# Fitting a nanobody to a greasy, acidic face of ribosomal protein uL11

A surface that mixes hydrocarbon with charge poses two problems at once. Its nonpolar side chains favor burial, while its charged groups resist losing water unless they find polar partners. The site on mammalian large ribosomal subunit protein uL11 considered here is such a surface, and the binder is a nanobody. All structures and binding effects are computed estimates that only experiment could confirm.

Target sequence: MPPKFDPNEIKVVYLRCTGGEVGAMSALAPKIGPLGLSPKKVGDDIAKGTGDWKGLRITVKLTIQNRQAQIEVVPSASALIVKTLKEPPRDGKKQKKNIKHSGNITFDEIVSIARQMRHRSLARELSGTIKEILGTAQSVGCNVDGRHPHDIIDDINSVAVECLAS

Starting nanobody: EVQLVESGGGLVQAGGFLRLSCELRGSISGFGAMAWFRQAPGKEREFVAGMIPTPVSIEFVKGRFTISRDNAKSTVYLQMSSLKPEDTAIYFCARITTTRRGGSRERKDYWGRGTQVTVSS

Numbering runs sequentially along each chain, without an antibody numbering scheme. The target's helices present nonpolar F107, I130, I156 and V159 alongside acidic D151, D154, D155 and E162, and a loop carries D145 and R147. Every substitution is in the binder, and each trial is built on and compared with the running best.

## 1. Positions 30, 33, 57 and 98

The substitutions are G to V at position 30, A to W at 33, S to F at 57 and T to R at 98. Predicted affinity falls sharply, and no reliable pose emerges. In the starting design, binder A33 rests against target D155, while binder T98 hydrogen-bonds to target D155 and S158. All four replacements are larger, so crowding is plausible, but none can be singled out.

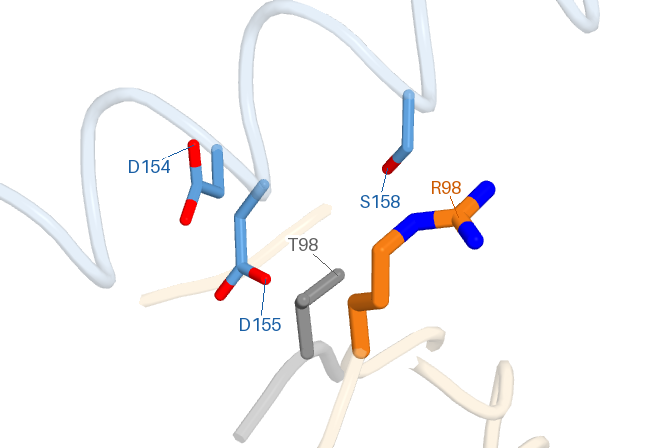
T to R at position 98 beside target D154, D155 and S158, with the old side chain gray, the new one orange and target residues blue. Only one of the repeated predictions is pictured each time, with dashes for its possible hydrogen bonds; only those that persist from model to model count as bonds in the text.

## 2. Positions 53, 97, 100 and 105

This trial combines P to F at position 53, T to V at 97, R to E at 100 and R to M at 105. It comes out far behind in the prediction, without a dependable pose. Both original arginines form salt bridges with target D154. Reversing one charge and removing the other probably suits this acidic patch poorly, although phenylalanine may also crowd target F107 and I130, which binder P53 touches.

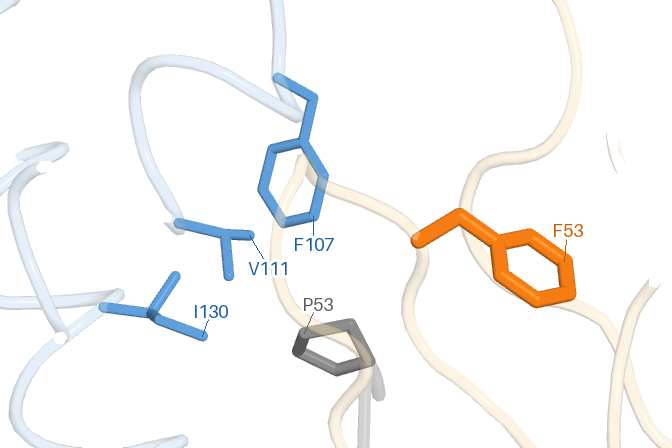
P to F at position 53, overlaid on the earlier pose, with target F107, V111 and I130.

## 3. Positions 50 and 52

With G to W at position 50 and I to V at 52, the design is greatly inferior by the score. Binder G50 only grazes target V159, while binder I52 lies against target I156 and V159. Tryptophan may not fit where there was no side chain, and valine offers less nonpolar surface, but the pose is too uncertain to confirm either idea.

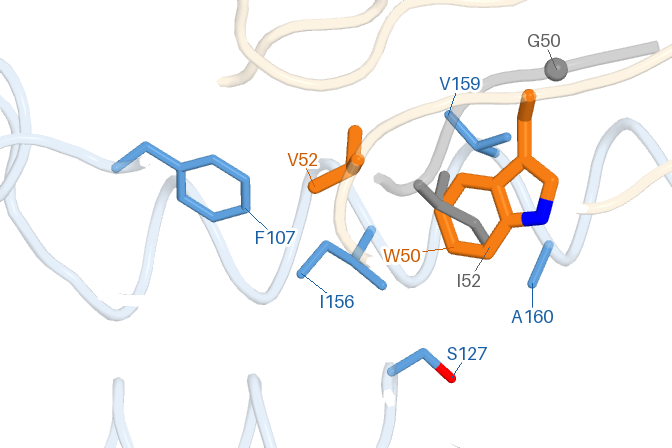
I to V at position 52 and G to W at 50, near target I156, V159 and A160.

## 4. Position 98

On its own, T to L at position 98 makes predicted affinity fall, and the binder's placement becomes uncertain. The threonine sits against target D154, hydrogen-bonds to S158 and makes a backbone hydrogen bond to D155. Leucine is bulkier and has no hydroxyl, which suggests that these polar surroundings prefer a small hydrogen-bonding side chain.

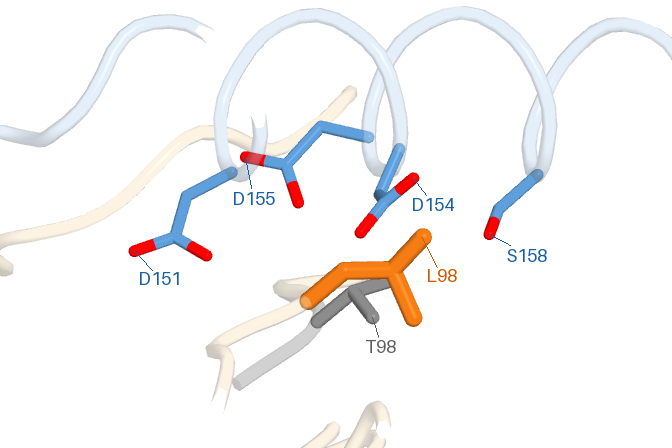
T to L at position 98, overlaid on the earlier pose, among target D151, D154, D155 and S158.

## 5. Positions 50, 56, 105 and 107

Here the changes are G to V at position 50, V to T at 56, R to L at 105 and R to S at 107. The variant comes out well behind in the prediction and finds no trustworthy pose. It gives up the arginines that pair with target D154 and E162, and puts a hydroxyl where binder V56 meets target C163. Lost charge pairing is a reasonable suspect, though not the only one.

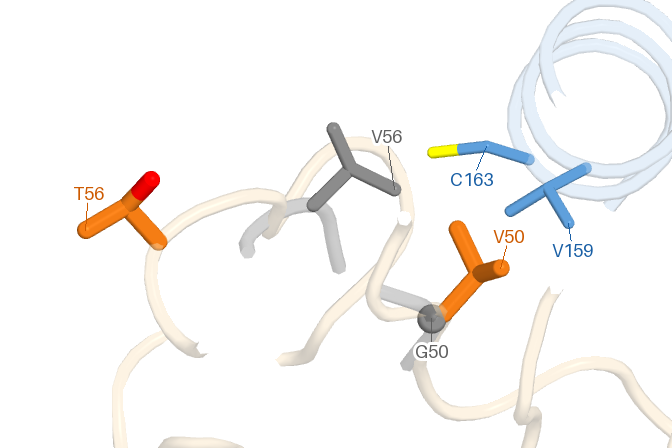
V to T at position 56 and G to V at 50, overlaid on the earlier pose, with target V159 and C163.

## 6. Positions 31 and 97

After F to S at position 31 and T to P at 97, predicted affinity falls steeply. Binder F31 lies against target F107, I152 and I156, a span that serine cannot cover. Binder T97 only brushes target R147 and D155, but proline could distort its loop, CDR3. The variant has no clear pose, and the two effects cannot be separated.

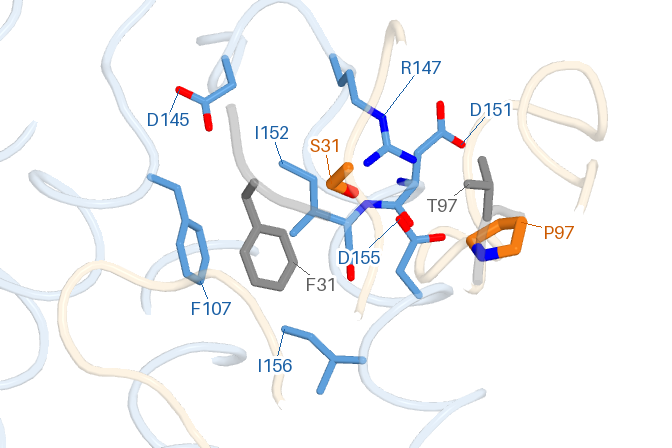
F to S at position 31 and T to P at 97, overlaid on the earlier pose, near target F107, R147, I152 and I156.

## 7. Position 57

The single substitution S to L at position 57 comes out ahead in the prediction and becomes the running best. Leucine, like serine, only skims target C163, so local contact does not explain the gain. The differences lie in CDR3. Binder T98 and R100 gain contact with target D151, R100 trades target H150 for H148, and binder R95 no longer sits near the like charge of target R147. The benefit may therefore be indirect.

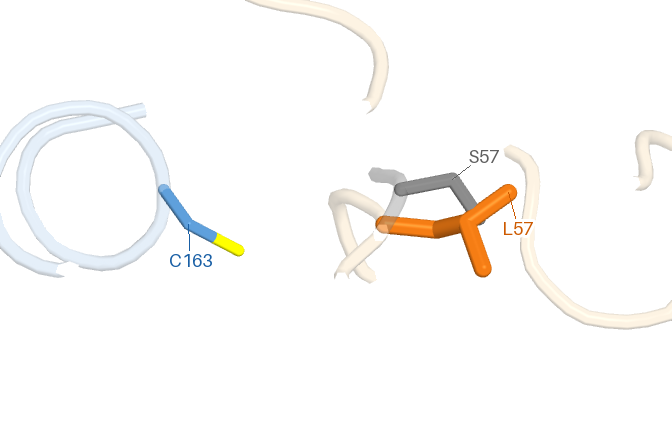
S to L at position 57 beside target C163.

## 8. Positions 31 and 52

Pairing F to D at position 31 with I to L at 52 gives a design that is far inferior by the score, with no credible pose. Both original side chains touch target I156. One becomes short and charged, and the other branches at a different carbon, so either could disturb the nonpolar packing.

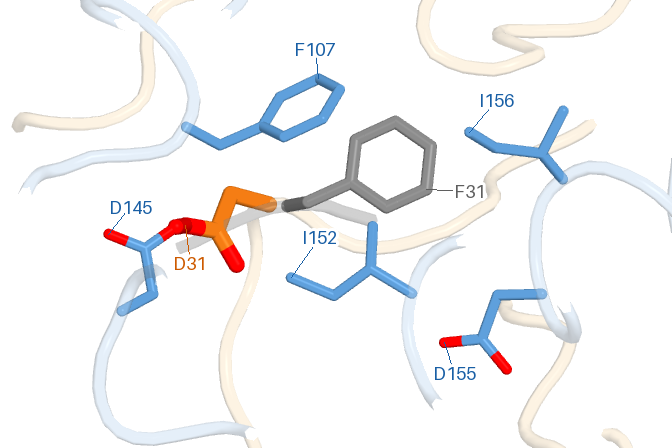
F to D at position 31, with target F107, D145, I152 and I156.

## 9. Position 31

With F to D at position 31 alone, predicted affinity again falls sharply and the pose is unresolved. This substitution is thus enough to cause a large loss without any change at 52. In this sequence background, the likely costs are the ring's lost contacts with target F107, I152 and I156 and a new negative charge near target D145.

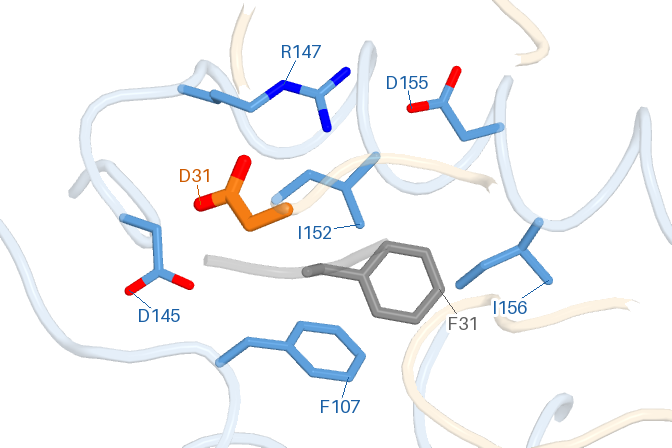
F to D at position 31, with target F107, D145, R147, I152 and I156.

## 10. Positions 54, 57, 58 and 107

The trial makes T to S at position 54, L to E at 57, I to L at 58 and R to H at 107. It finishes far behind in the prediction, and the binder shifts on the target. Binder residue 58 moves from target S166 to F107, S127, I130 and I156, and binder F60 gains nonpolar contacts. However, binder H107 lacks the arginine's salt bridge to target E162, binder F31 loses its backbone hydrogen bond to target D145, and binder I52 leaves target V159. The new packing apparently cannot repay these losses.

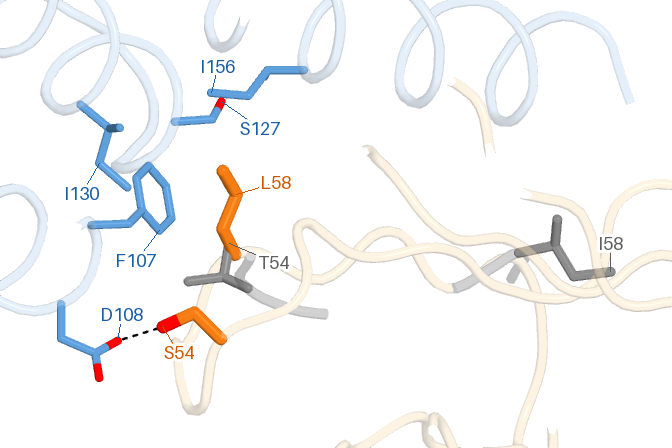
I to L at position 58 and T to S at 54, with the old binder overlaid on the new pose, near target F107, S127, I130 and I156.

## 11. Positions 29, 31, 53 and 57

The substitutions are S to F at position 29, F to D at 31, P to V at 53 and L to Y at 57. Predicted affinity rises, and all four enter the running best. Binder D31 keeps contact with target F107 and forms a salt bridge with R147, despite the like charge of nearby D145. Binder V53 touches target F107 and I130, as proline did, while binder I52 gives up target V159 and gains F107 and D155. Binder F29 has no lasting target contact, and Y57 only grazes target C163.

The aspartate that was so costly alone is therefore accommodated in this company. Its partners may reshape the loops around it, but which of them matters is unknown.

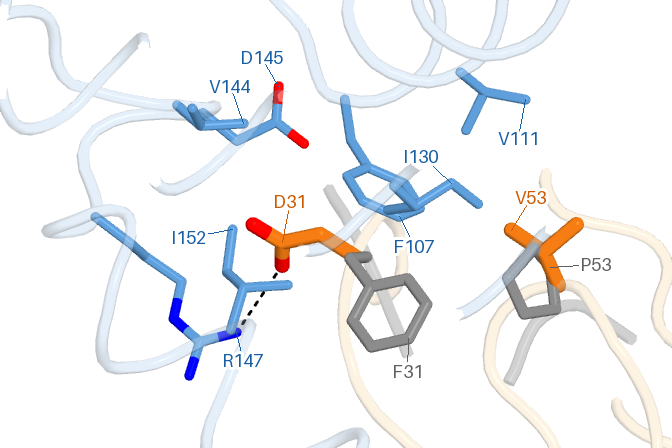
F to D at position 31 and P to V at 53, with target F107, I130, D145 and R147.

## 12. Positions 50, 54, 57 and 107

A design carrying G to L at position 50, T to R at 54, Y to T at 57 and R to L at 107 is inferior by the score, by a wide margin. No reliable pose remains. Leucine cannot reproduce binder R107's salt bridge with target E162, and position 50 again gains bulk beside target V159. Both features recur in earlier setbacks, but neither is tested alone.

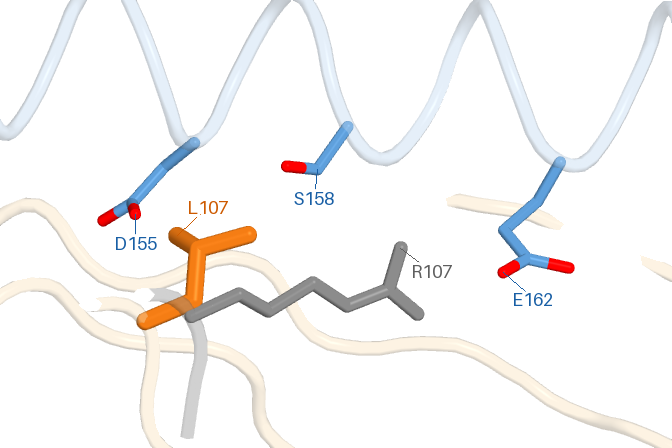
R to L at position 107, overlaid on the earlier pose, with target D155, S158 and E162.

## 13. Positions 31, 58, 97 and 108

With D to Y at position 31, I to A at 58, T to P at 97 and K to Q at 108, predicted affinity falls a long way and the pose is uncertain. In the running best, target R147 forms a salt bridge with binder D31 and a hydrogen bond with binder T97. Replacing both partners together may explain the loss. Alanine also shortens the side chain that meets target S166.

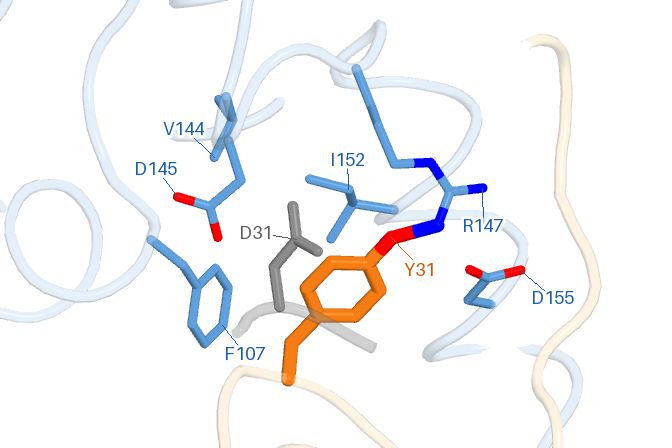
D to Y at position 31, near target F107, D145 and R147.

## 14. Positions 31 and 96

The pair D to E at position 31 and I to P at 96 comes out far behind in the prediction, lacking a convincing pose. Glutamate keeps the charge but reaches farther, which may spoil the pairing with target R147. Binder I96 only brushes target D155, S158 and V159, yet proline there could bend the base of CDR3. Either change could be responsible.

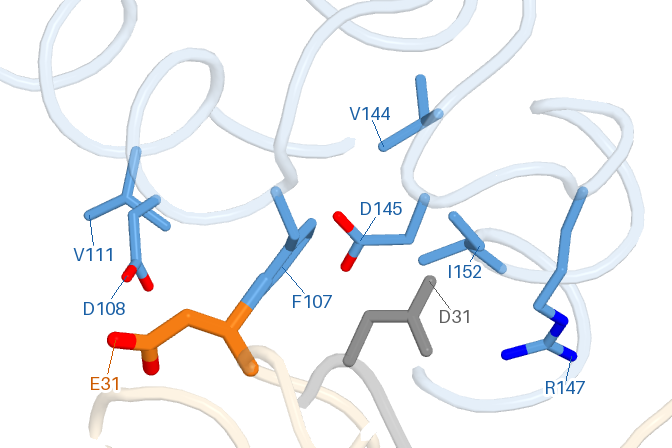
D to E at position 31, near target F107, D145 and R147.

## 15. Positions 30 and 32

With G to R at position 30 and G to S at 32, the design is superior by the score, and both substitutions are kept. Binder G30 had no lasting target contact, whereas R30 lies against target T106 and forms a salt bridge with D145. Binder I28 also gains contact with D145. Binder S32 loses the glycine's faint contacts with target R147 and D155, and binder R95 is again close to R147. The new salt bridge is a plausible source of the gain, though the two changes are not separated.

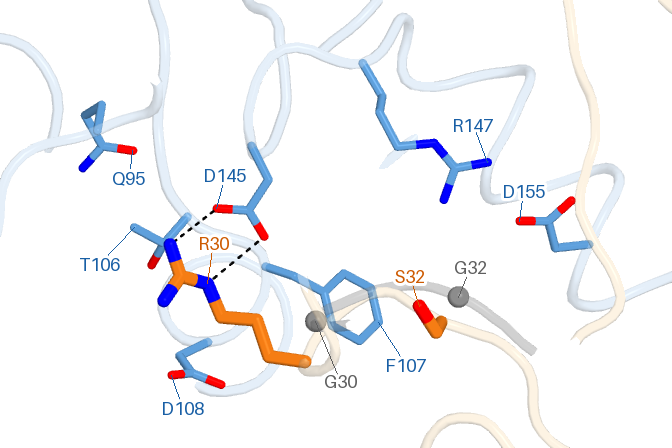
G to R at position 30 and G to S at 32, with target T106, D145, R147 and D155.

## What the predictions favor at this site

The design from trial 15 is the best overall, with a confidently modelled interface and a predicted affinity far above that of the start. Its changed residues are F29, R30, D31, S32, V53 and Y57.

Final nanobody: EVQLVESGGGLVQAGGFLRLSCELRGSIFRDSAMAWFRQAPGKEREFVAGMIVTPVYIEFVKGRFTISRDNAKSTVYLQMSSLKPEDTAIYFCARITTTRRGGSRERKDYWGRGTQVTVSS

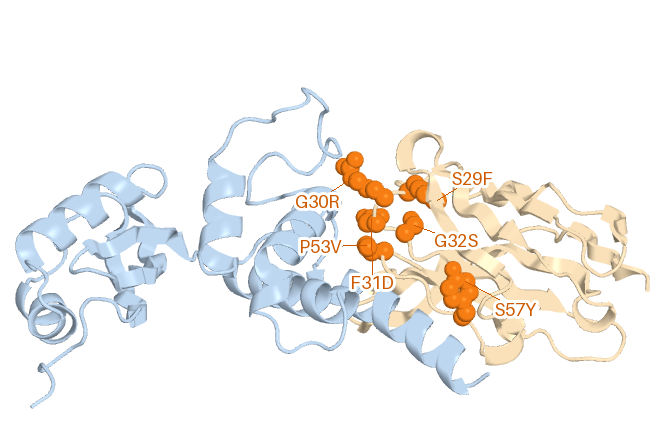
The final complex, with the target pale blue, the binder pale orange and side chains that differ from the start as orange spheres.

The predictions favor a nonpolar center bordered by matched charges. Binder I52 and V53 cover target F107, I130 and I156, while binder F47 and V56 cover the patch around target V159 and C163. Arginines at binder positions 100, 105 and 107 pair with target D151, D154 and E162, and a small polar threonine at 98 hydrogen-bonds to target D155. At the target's loop, binder R30 meets D145, and binder D31 and T97 meet R147.

The predictions disfavor leucine at 98 and, on the weaker evidence of combined changes, removing the interface arginines, enlarging G50 or putting proline at 96 or 97. Position 31 depends on its context: aspartate is favored only together with the accompanying loop changes, and should not replace the phenylalanine on its own.